Q: The target is an anti-sigma factor antagonist from Succinatimonas, possibly a single domain, and the binder is a nanobody.

Target: MKITPENFEKYTILTVEGRVDATTAETFYTQTAEFLEKDNKPLLLDFSNLEYISSAGLRSVLKIAKNCQTKHLFFACFALQKPVADVFKFSGFNTIIKIFADKDSAIASLTC

Starting nanobody: EVQLVESGGGLVQAGGSLRLSCVASGITIRDNLMAWYRQPPGNERDWVATILDELFVVADSVKGRFTVSRDNAKNTLYLQMNSLEPEDTATYYCWDFEHQIWGQGTLVTVSS

Here is the predicted structure of the unmutated complex.
């Protein structure tokens, strides 16, 4: 699992590659929380190269979403591959986590 | 052998209540994303509720009427259904995301 940050003036994009499973979920959470704490800006997760997410990974995403909510910061995920998108849809977590088809759609929503 | 076995279904009058159970064997559900689905007669499976840790979400159609909980000591997931309506008539299934398995289902019939 690899996280690549892109820090823009008004938001941060984190590109997440590989797998967020029981062995990587804590690292995913810790690194993402550090960017959020340091930059204190809207946060977008690029899941275009995310191949798999476990229950532990979903828990980490939910904790990040709650952190952003507490800080009144926009949080969203985008470009989910179908197996991962199905997990969010079938779990109903797409009703509490904003999910967009692509980067442009996610960035456009920041005007809220 | 990994199994999910639902129980607690039956015939109930509109306005009544039922509690469904889903007992897991061969796996521990403590840290898993677990969900309830239902399949009305002649229709596809619809998502009803999801639980991960102490967080649960429910479909809009059952909000305020259904709650989800689990007992980790008994390795059991529960669905508490209150204020039942005829439209809640369906076979109810539990789902374990981590292992991608379904139970056999338990039939709930709500009469007017």
């Amino acid at each position: 699992m690899k996280i690549t940050p892109e820090n823009f003036e008004k938001y941060t994009i984190l590109t997440v590659e590989g797998r967020v499973d029981a062995t990587t979920a804590e690292t995913f959470y810790t690194q993402t929380a550090e960017f959020l704490e340091k930059d204190n800006k809207p946060l977008l997760l690029d899941f275009s190269n995310l191949e798999y997410i476990s229950s532990a990974g979903l828990r980490s995403v939910l904790k990040i979403a709650k952190n952003c909510q507490t800080k009144h910061l926009f949080f969203a995920c985008f470009a989910l591959q179908k197996p991962v998108a199905d997990v969010f849809k079938f779990s109903g977590f797409n009703t509490i986590i904003k999910i967009f088809a692509d980067k442009d759609s996610a960035i456009a929503s920041l005007t809220c | 052998e990994v199994q999910l076995v639902e129980s607690g279904g039956g015939l109930v009058q509109a306005g009544g209540s039922l509690r469904l159970s889903c007992v897991a064997s061969g796996i521990t559900i403590r840290d898993n994303l677990m969900a309830w689905y239902r399949q009305p007669p002649g229709n596809e499976r619809d998502w009803v509720a999801t639980i991960l840790d102490e967080l649960f979400v429910v479909a809009d159609s059952v909000k305020g009427r259904f709650t989800v909980s689990r007992d980790n000591a008994k390795n059991t997931l529960y669905l508490q259904m209150n204020s039942l309506e005829p439209e809640d008539t369906a076979t109810y299934y539990c789902w374990d995301f981590e292992h991608q398995i379904w139970g056999q289902g338990t039939l709930v019939t709500v009469s007017s």

How do they sit together?

A: The nanobody covers a largely helical patch. Its Leu33, Thr50, Leu52 and Val57 gather around target Phe93, while framework Tyr37 and Trp47 meet target Phe90 to Gly92. Its Asp53 forms a salt bridge with target Arg59, and Glu98 hydrogen-bonds to target Ser55. Numbering runs sequentially along each chain, not by an antibody scheme. All structures and effects on binding here are computed, not measured.

Q: What comes of histidine in place of Thr50? This CDR2 threonine hydrogen-bonds to target Ser91's backbone and rests against Ser91 and Phe93.

A: The design is much less likely to bind, by the model. No reliable pose emerges; the ring may be too bulky for the space.

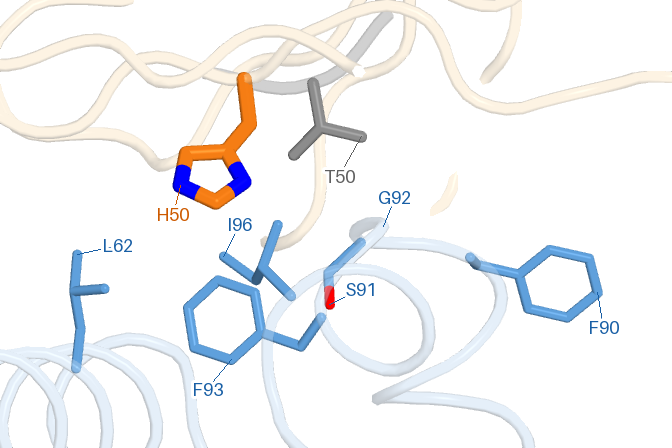
Histidine in place of Thr50 near target Ser91 and Phe93, with the old side chain gray, the new one orange and target residues blue. The close-ups each come from a single predicted structure, whose polar contacts are dashed; the discussion ignores those that don't recur across predictions.

Q: And glutamate in place of Thr50, at that same Ser91 contact?

A: The model rates it less likely to bind and leaves its placement uncertain. Burying a charge beside target Phe93 is probably costly.

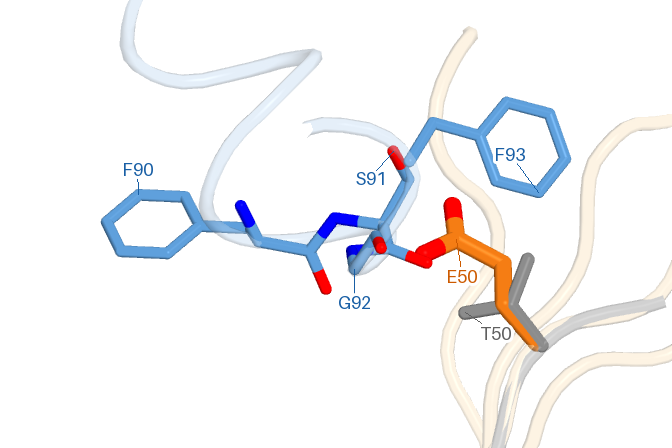
Glutamate in place of Thr50, overlaid on the earlier pose, near target Phe90 to Phe93.

Q: Take phenylalanine in place of Leu52, with tyrosine in place of Phe97. The CDR2 leucine touches target Leu58, Arg59 and Phe93; the CDR3 phenylalanine touches target Ile53, Ser54, Ser55 and Val87.

A: Binding is predicted to be less likely, with no trustworthy pose. Both swaps add bulk, and either could be responsible.

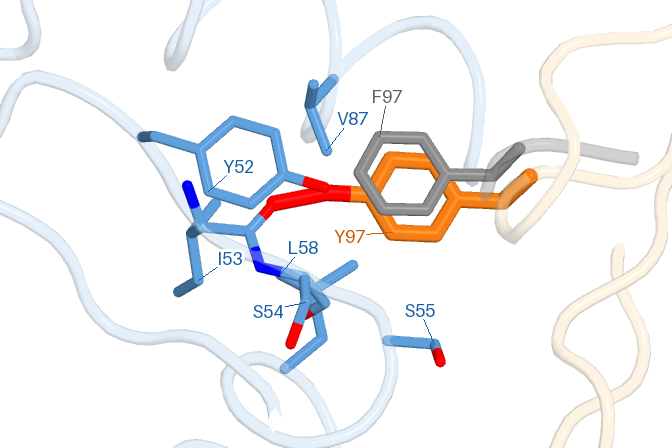
Tyrosine in place of Phe97, near target Ile53, Ser54, Ser55 and Val87.

Q: What about asparagine in place of Leu33? In CDR1, it lies against target Ser91 and Phe93, its backbone bonded to Ser55.

A: This design is less likely to bind, by the model, and has no dependable pose. A polar amide presumably covers target Phe93 poorly.

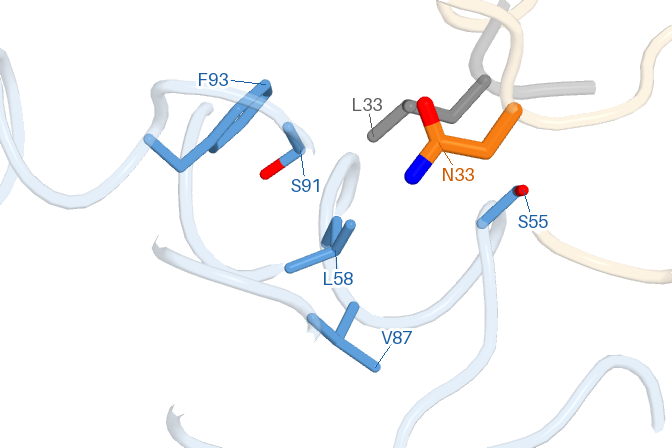
Asparagine in place of Leu33, near target Ser55, Ser91 and Phe93.

Q: Suppose we pair glycine in place of Asp31 with asparagine in place of Phe97. CDR1's Asp31 bonds to target Arg59 through its own backbone, while Phe97 covers target Val87 and Ile53 to Ser55.

A: The model finds the pair less likely to bind and cannot place it with confidence. This design cannot separate the two swaps.

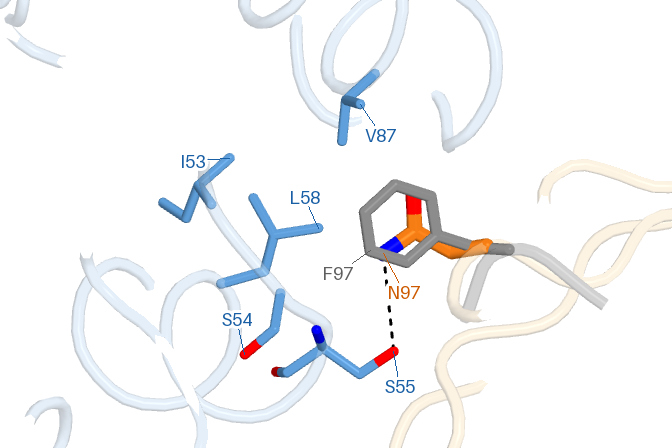
Asparagine in place of Phe97, near target Ile53, Ser55 and Val87.

Q: How about glutamate in place of Asp31, with its backbone bond to target Arg59?

A: It is about as likely to bind, by the model. The bond persists, plausibly because it needs no particular side chain, though the binder's Thr50 loses touch with target Phe93.

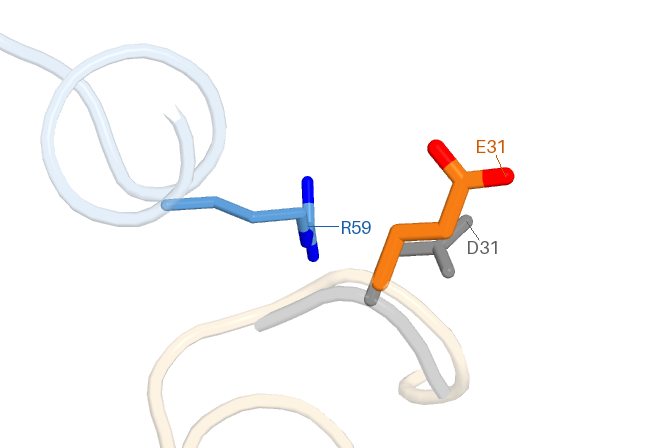
Glutamate in place of Asp31, beside target Arg59.

Q: And asparagine in place of Phe97 alone, against target Val87 and its neighbors?

A: Predicted binding is less likely, with no clear pose. This swap could account for the earlier pair's result, probably by removing hydrophobic cover from Val87.

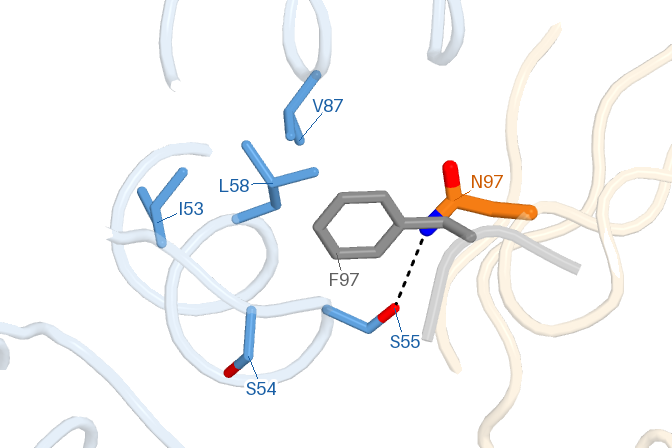
Asparagine in place of Phe97, near target Ser54, Leu58 and Val87.

Q: Consider alanine in place of Val57, which touches target Phe93 and Ile96 from CDR2, plus leucine in place of Phe97, over target Val87 and Ile53 to Ser55.

A: The modelled likelihood of binding hardly moves. Ala57 keeps target Ile96, and Leu97 keeps target Ser55 and Val87. Smaller hydrophobic side chains apparently suffice in this combination.

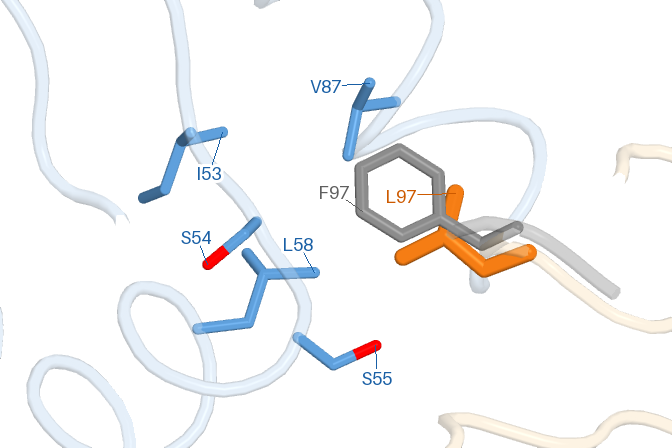
Leucine in place of Phe97, near target Ile53, Ser55 and Val87.

Q: What does tyrosine in place of Thr50 do, where threonine bonds to target Ser91?

A: It leaves the nanobody much less likely to bind, by the model, with no credible pose. Like histidine, it suggests there is little room for a ring.

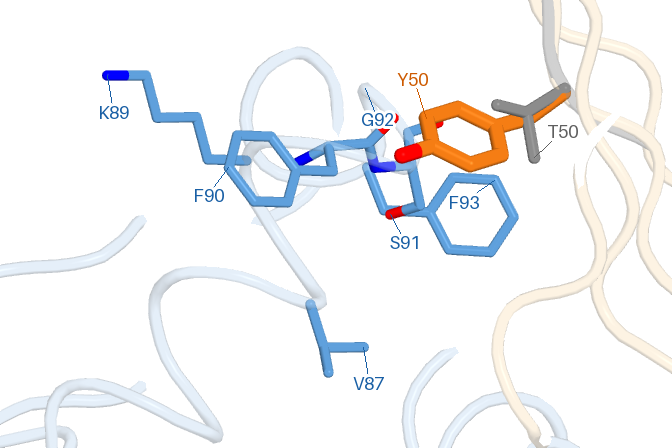
Tyrosine in place of Thr50, overlaid on the earlier pose, near target Phe90 to Phe93.

Q: Now aspartate in place of Asn32, with leucine in place of Val57. The CDR1 asparagine only grazes target Ser55; the valine meets target Phe93 and Ile96.

A: Together they are more likely to bind, by the model, and this becomes the running best. Asp32 still just brushes Ser55. Leu57 touches Ile96, as the binder's Leu55 now does, while Leu57 and Thr50 lack contact with Phe93. Packing around Ile96 may help, but neither swap can take the credit alone.

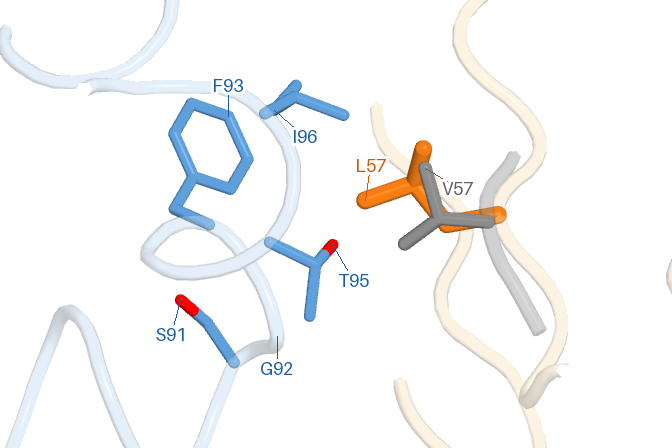
Leucine in place of Val57, near target Phe93 and Ile96.

Q: On that design, what about glycine in place of Thr50 and arginine in place of Phe97? The threonine holds target Ser91; the phenylalanine contacts target Ser54, Ser55 and Val87.

A: The model makes binding far less likely and settles on no pose. Losing threonine's side chain, putting charge near Val87, or both could explain it.

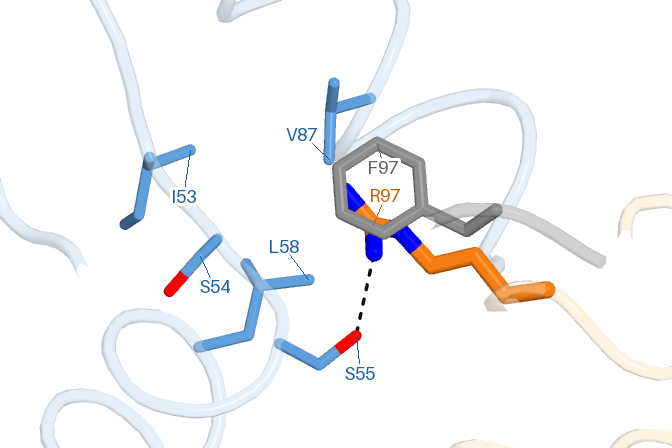
Arginine in place of Phe97, near target Ser54, Ser55 and Val87.

Q: And tyrosine in place of Asp31, whose backbone bonds to target Arg59?

A: It is neither more nor less likely to bind, by the model. The bond survives and the ring finds no partner, suggesting this side chain contributes little.

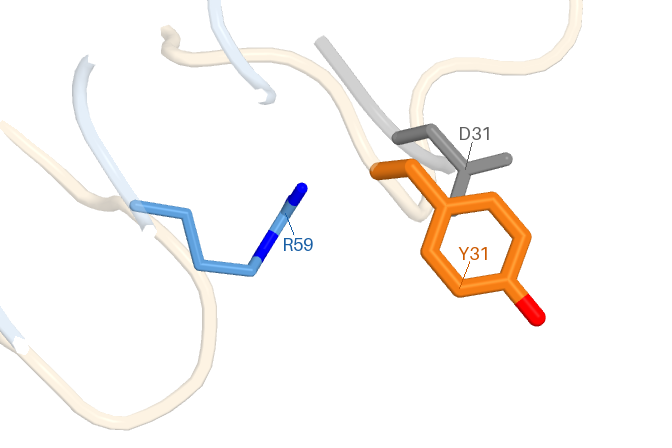
Tyrosine in place of Asp31, beside target Arg59.

Q: How does phenylalanine in place of Leu55 fare? This CDR2 leucine sits against target Leu62, Phe93 and Ile96.

A: The design is more likely to bind, by the model, and becomes the running best. Phe55 keeps target Leu62 and Phe93, gives up Ile96, and reaches Lys63 and Lys66, while the binder's Thr50 regains Phe93. The broad ring probably covers more of the helix, including the lysines' hydrocarbon stems.

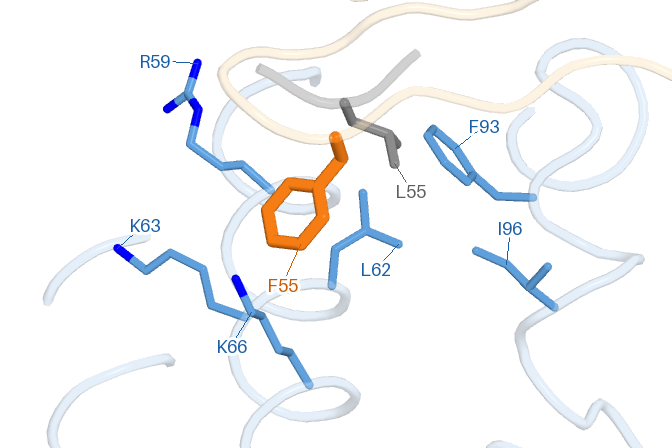
Phenylalanine in place of Leu55, near target Leu62, Lys63, Lys66 and Phe93.

Q: With Phe55 kept, what of glycine in place of Asp31, the residue bonded to target Arg59?

A: The model judges it more likely to bind, making it the running best. Gly31 loses that bond and merely skims target Ser55, while the binder's Phe55 trades target Lys66 for Arg59. Glycine may let the loop settle differently from aspartate, glutamate or tyrosine, but the contacts offer no clear explanation.

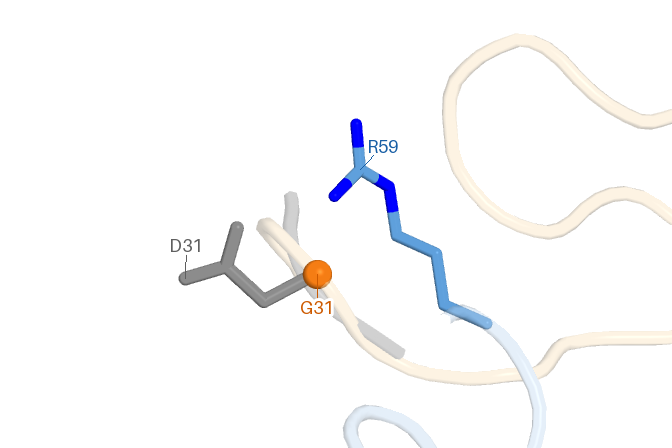
Glycine in place of Asp31, beside target Arg59.

Q: What about aspartate in place of Glu98? The CDR3 glutamate rests on target Ser55 and bonds to its backbone and side chain.

A: Binding is less likely, by the model. Asp98 keeps all those contacts, yet the binder's Phe55 loses target Arg59. Perhaps the shorter side chain shifts the nanobody to reach its partner.

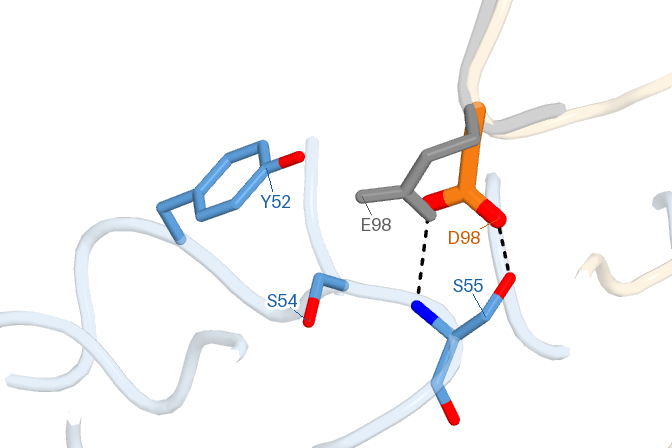
Aspartate in place of Glu98, near target Tyr52, Ser54 and Ser55.

Q: And lysine in place of Phe97, which now touches target Ser54 and Val87?

A: This one is predicted to be less likely to bind. Lys97 keeps both and bonds to target Ile53's backbone. Despite some gains elsewhere, the binder's Leu33 loses target Leu58, Thr50 loses Phe93, and Trp47 loses a bond to Ser91. As with asparagine, a polar group seems a poor substitute for a hydrophobic one here.

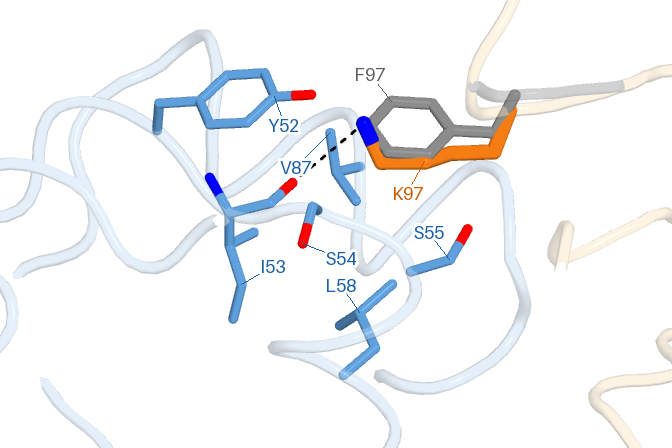
Lysine in place of Phe97, near target Ile53, Ser54 and Val87.

Q: What follows from tyrosine in place of Trp95, the CDR3 residue leaning on target Phe90?

A: The design is about equally likely to bind, by the model. Tyr95 makes no lasting contact, but the binder's Phe97 moves from target Ser54 toward Phe90 and Ser91, which may compensate. The running best keeps tryptophan.

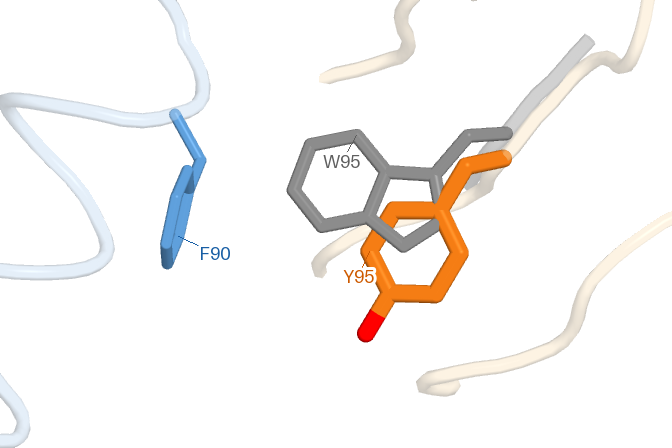
Tyrosine in place of Trp95, beside target Phe90.

Q: And phenylalanine in place of Leu52 by itself? The leucine nestles among target Ser55, Leu58, Arg59 and Phe93.

A: By the model, it is far less likely to bind. Phe52 keeps only Arg59 and Phe93. The binder's Leu33 loses target Leu58, Phe93 and its backbone bond to Ser55, although Tyr37 gains contacts with target Lys89 and Phe90. The ring probably pries apart a closely fitted core.

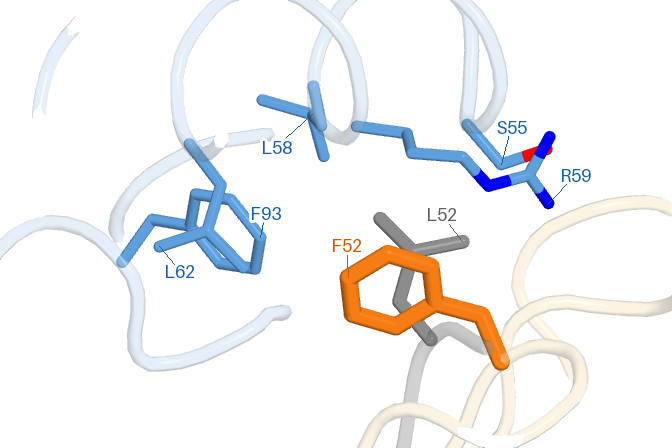
Phenylalanine in place of Leu52, near target Ser55, Leu58, Arg59 and Phe93.

Q: Which design comes out best overall?

A: The one with glycine in place of Asp31, aspartate in place of Asn32, phenylalanine in place of Leu55 and leucine in place of Val57. It is much more likely to bind than the start, by the model, and its interface is confidently predicted.

Final nanobody: EVQLVESGGGLVQAGGSLRLSCVASGITIRGDLMAWYRQPPGNERDWVATILDEFFLVADSVKGRFTVSRDNAKNTLYLQMNSLEPEDTATYYCWDFEHQIWGQGTLVTVSS

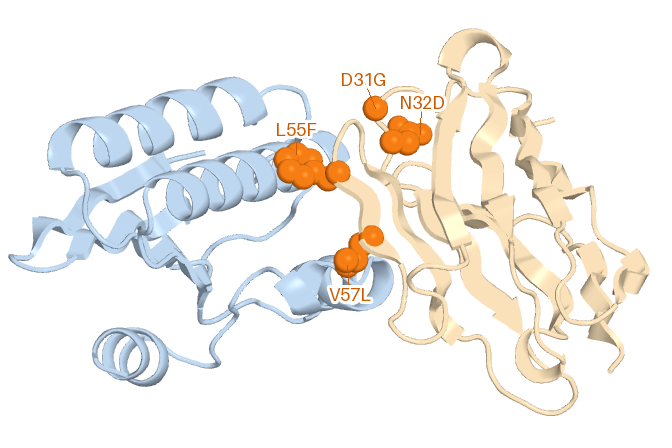
The whole final complex, with the target pale blue, the binder pale orange and side chains that differ from the start as orange spheres.

Q: What does this target want from a binder?

A: The predictions favor a closely fitted hydrophobic core over target Leu58, Ser91 and Phe93, supplied by the binder's Leu33, Thr50 and Leu52, with threonine also bonding to Ser91's backbone. They favor phenylalanine at binder position 55, spread across target Arg59, Leu62, Lys63 and Phe93, and a hydrophobic side chain at binder position 97, over target Val87. Glycine is preferred at binder position 31, while Asp32 and Leu57 are supported only as a pair.

Around that core, the binder's Glu98 suits target Ser55 better than the shorter aspartate. Its Asp53 and Glu54 form salt bridges with target Arg59, and Tyr37 and Trp47 hold target Phe90 to Gly92, though these four are never varied. On the binder, the predictions argue against rings at 50 or 52, a negative charge at 50, asparagine at 33, and asparagine or a positive charge at 97.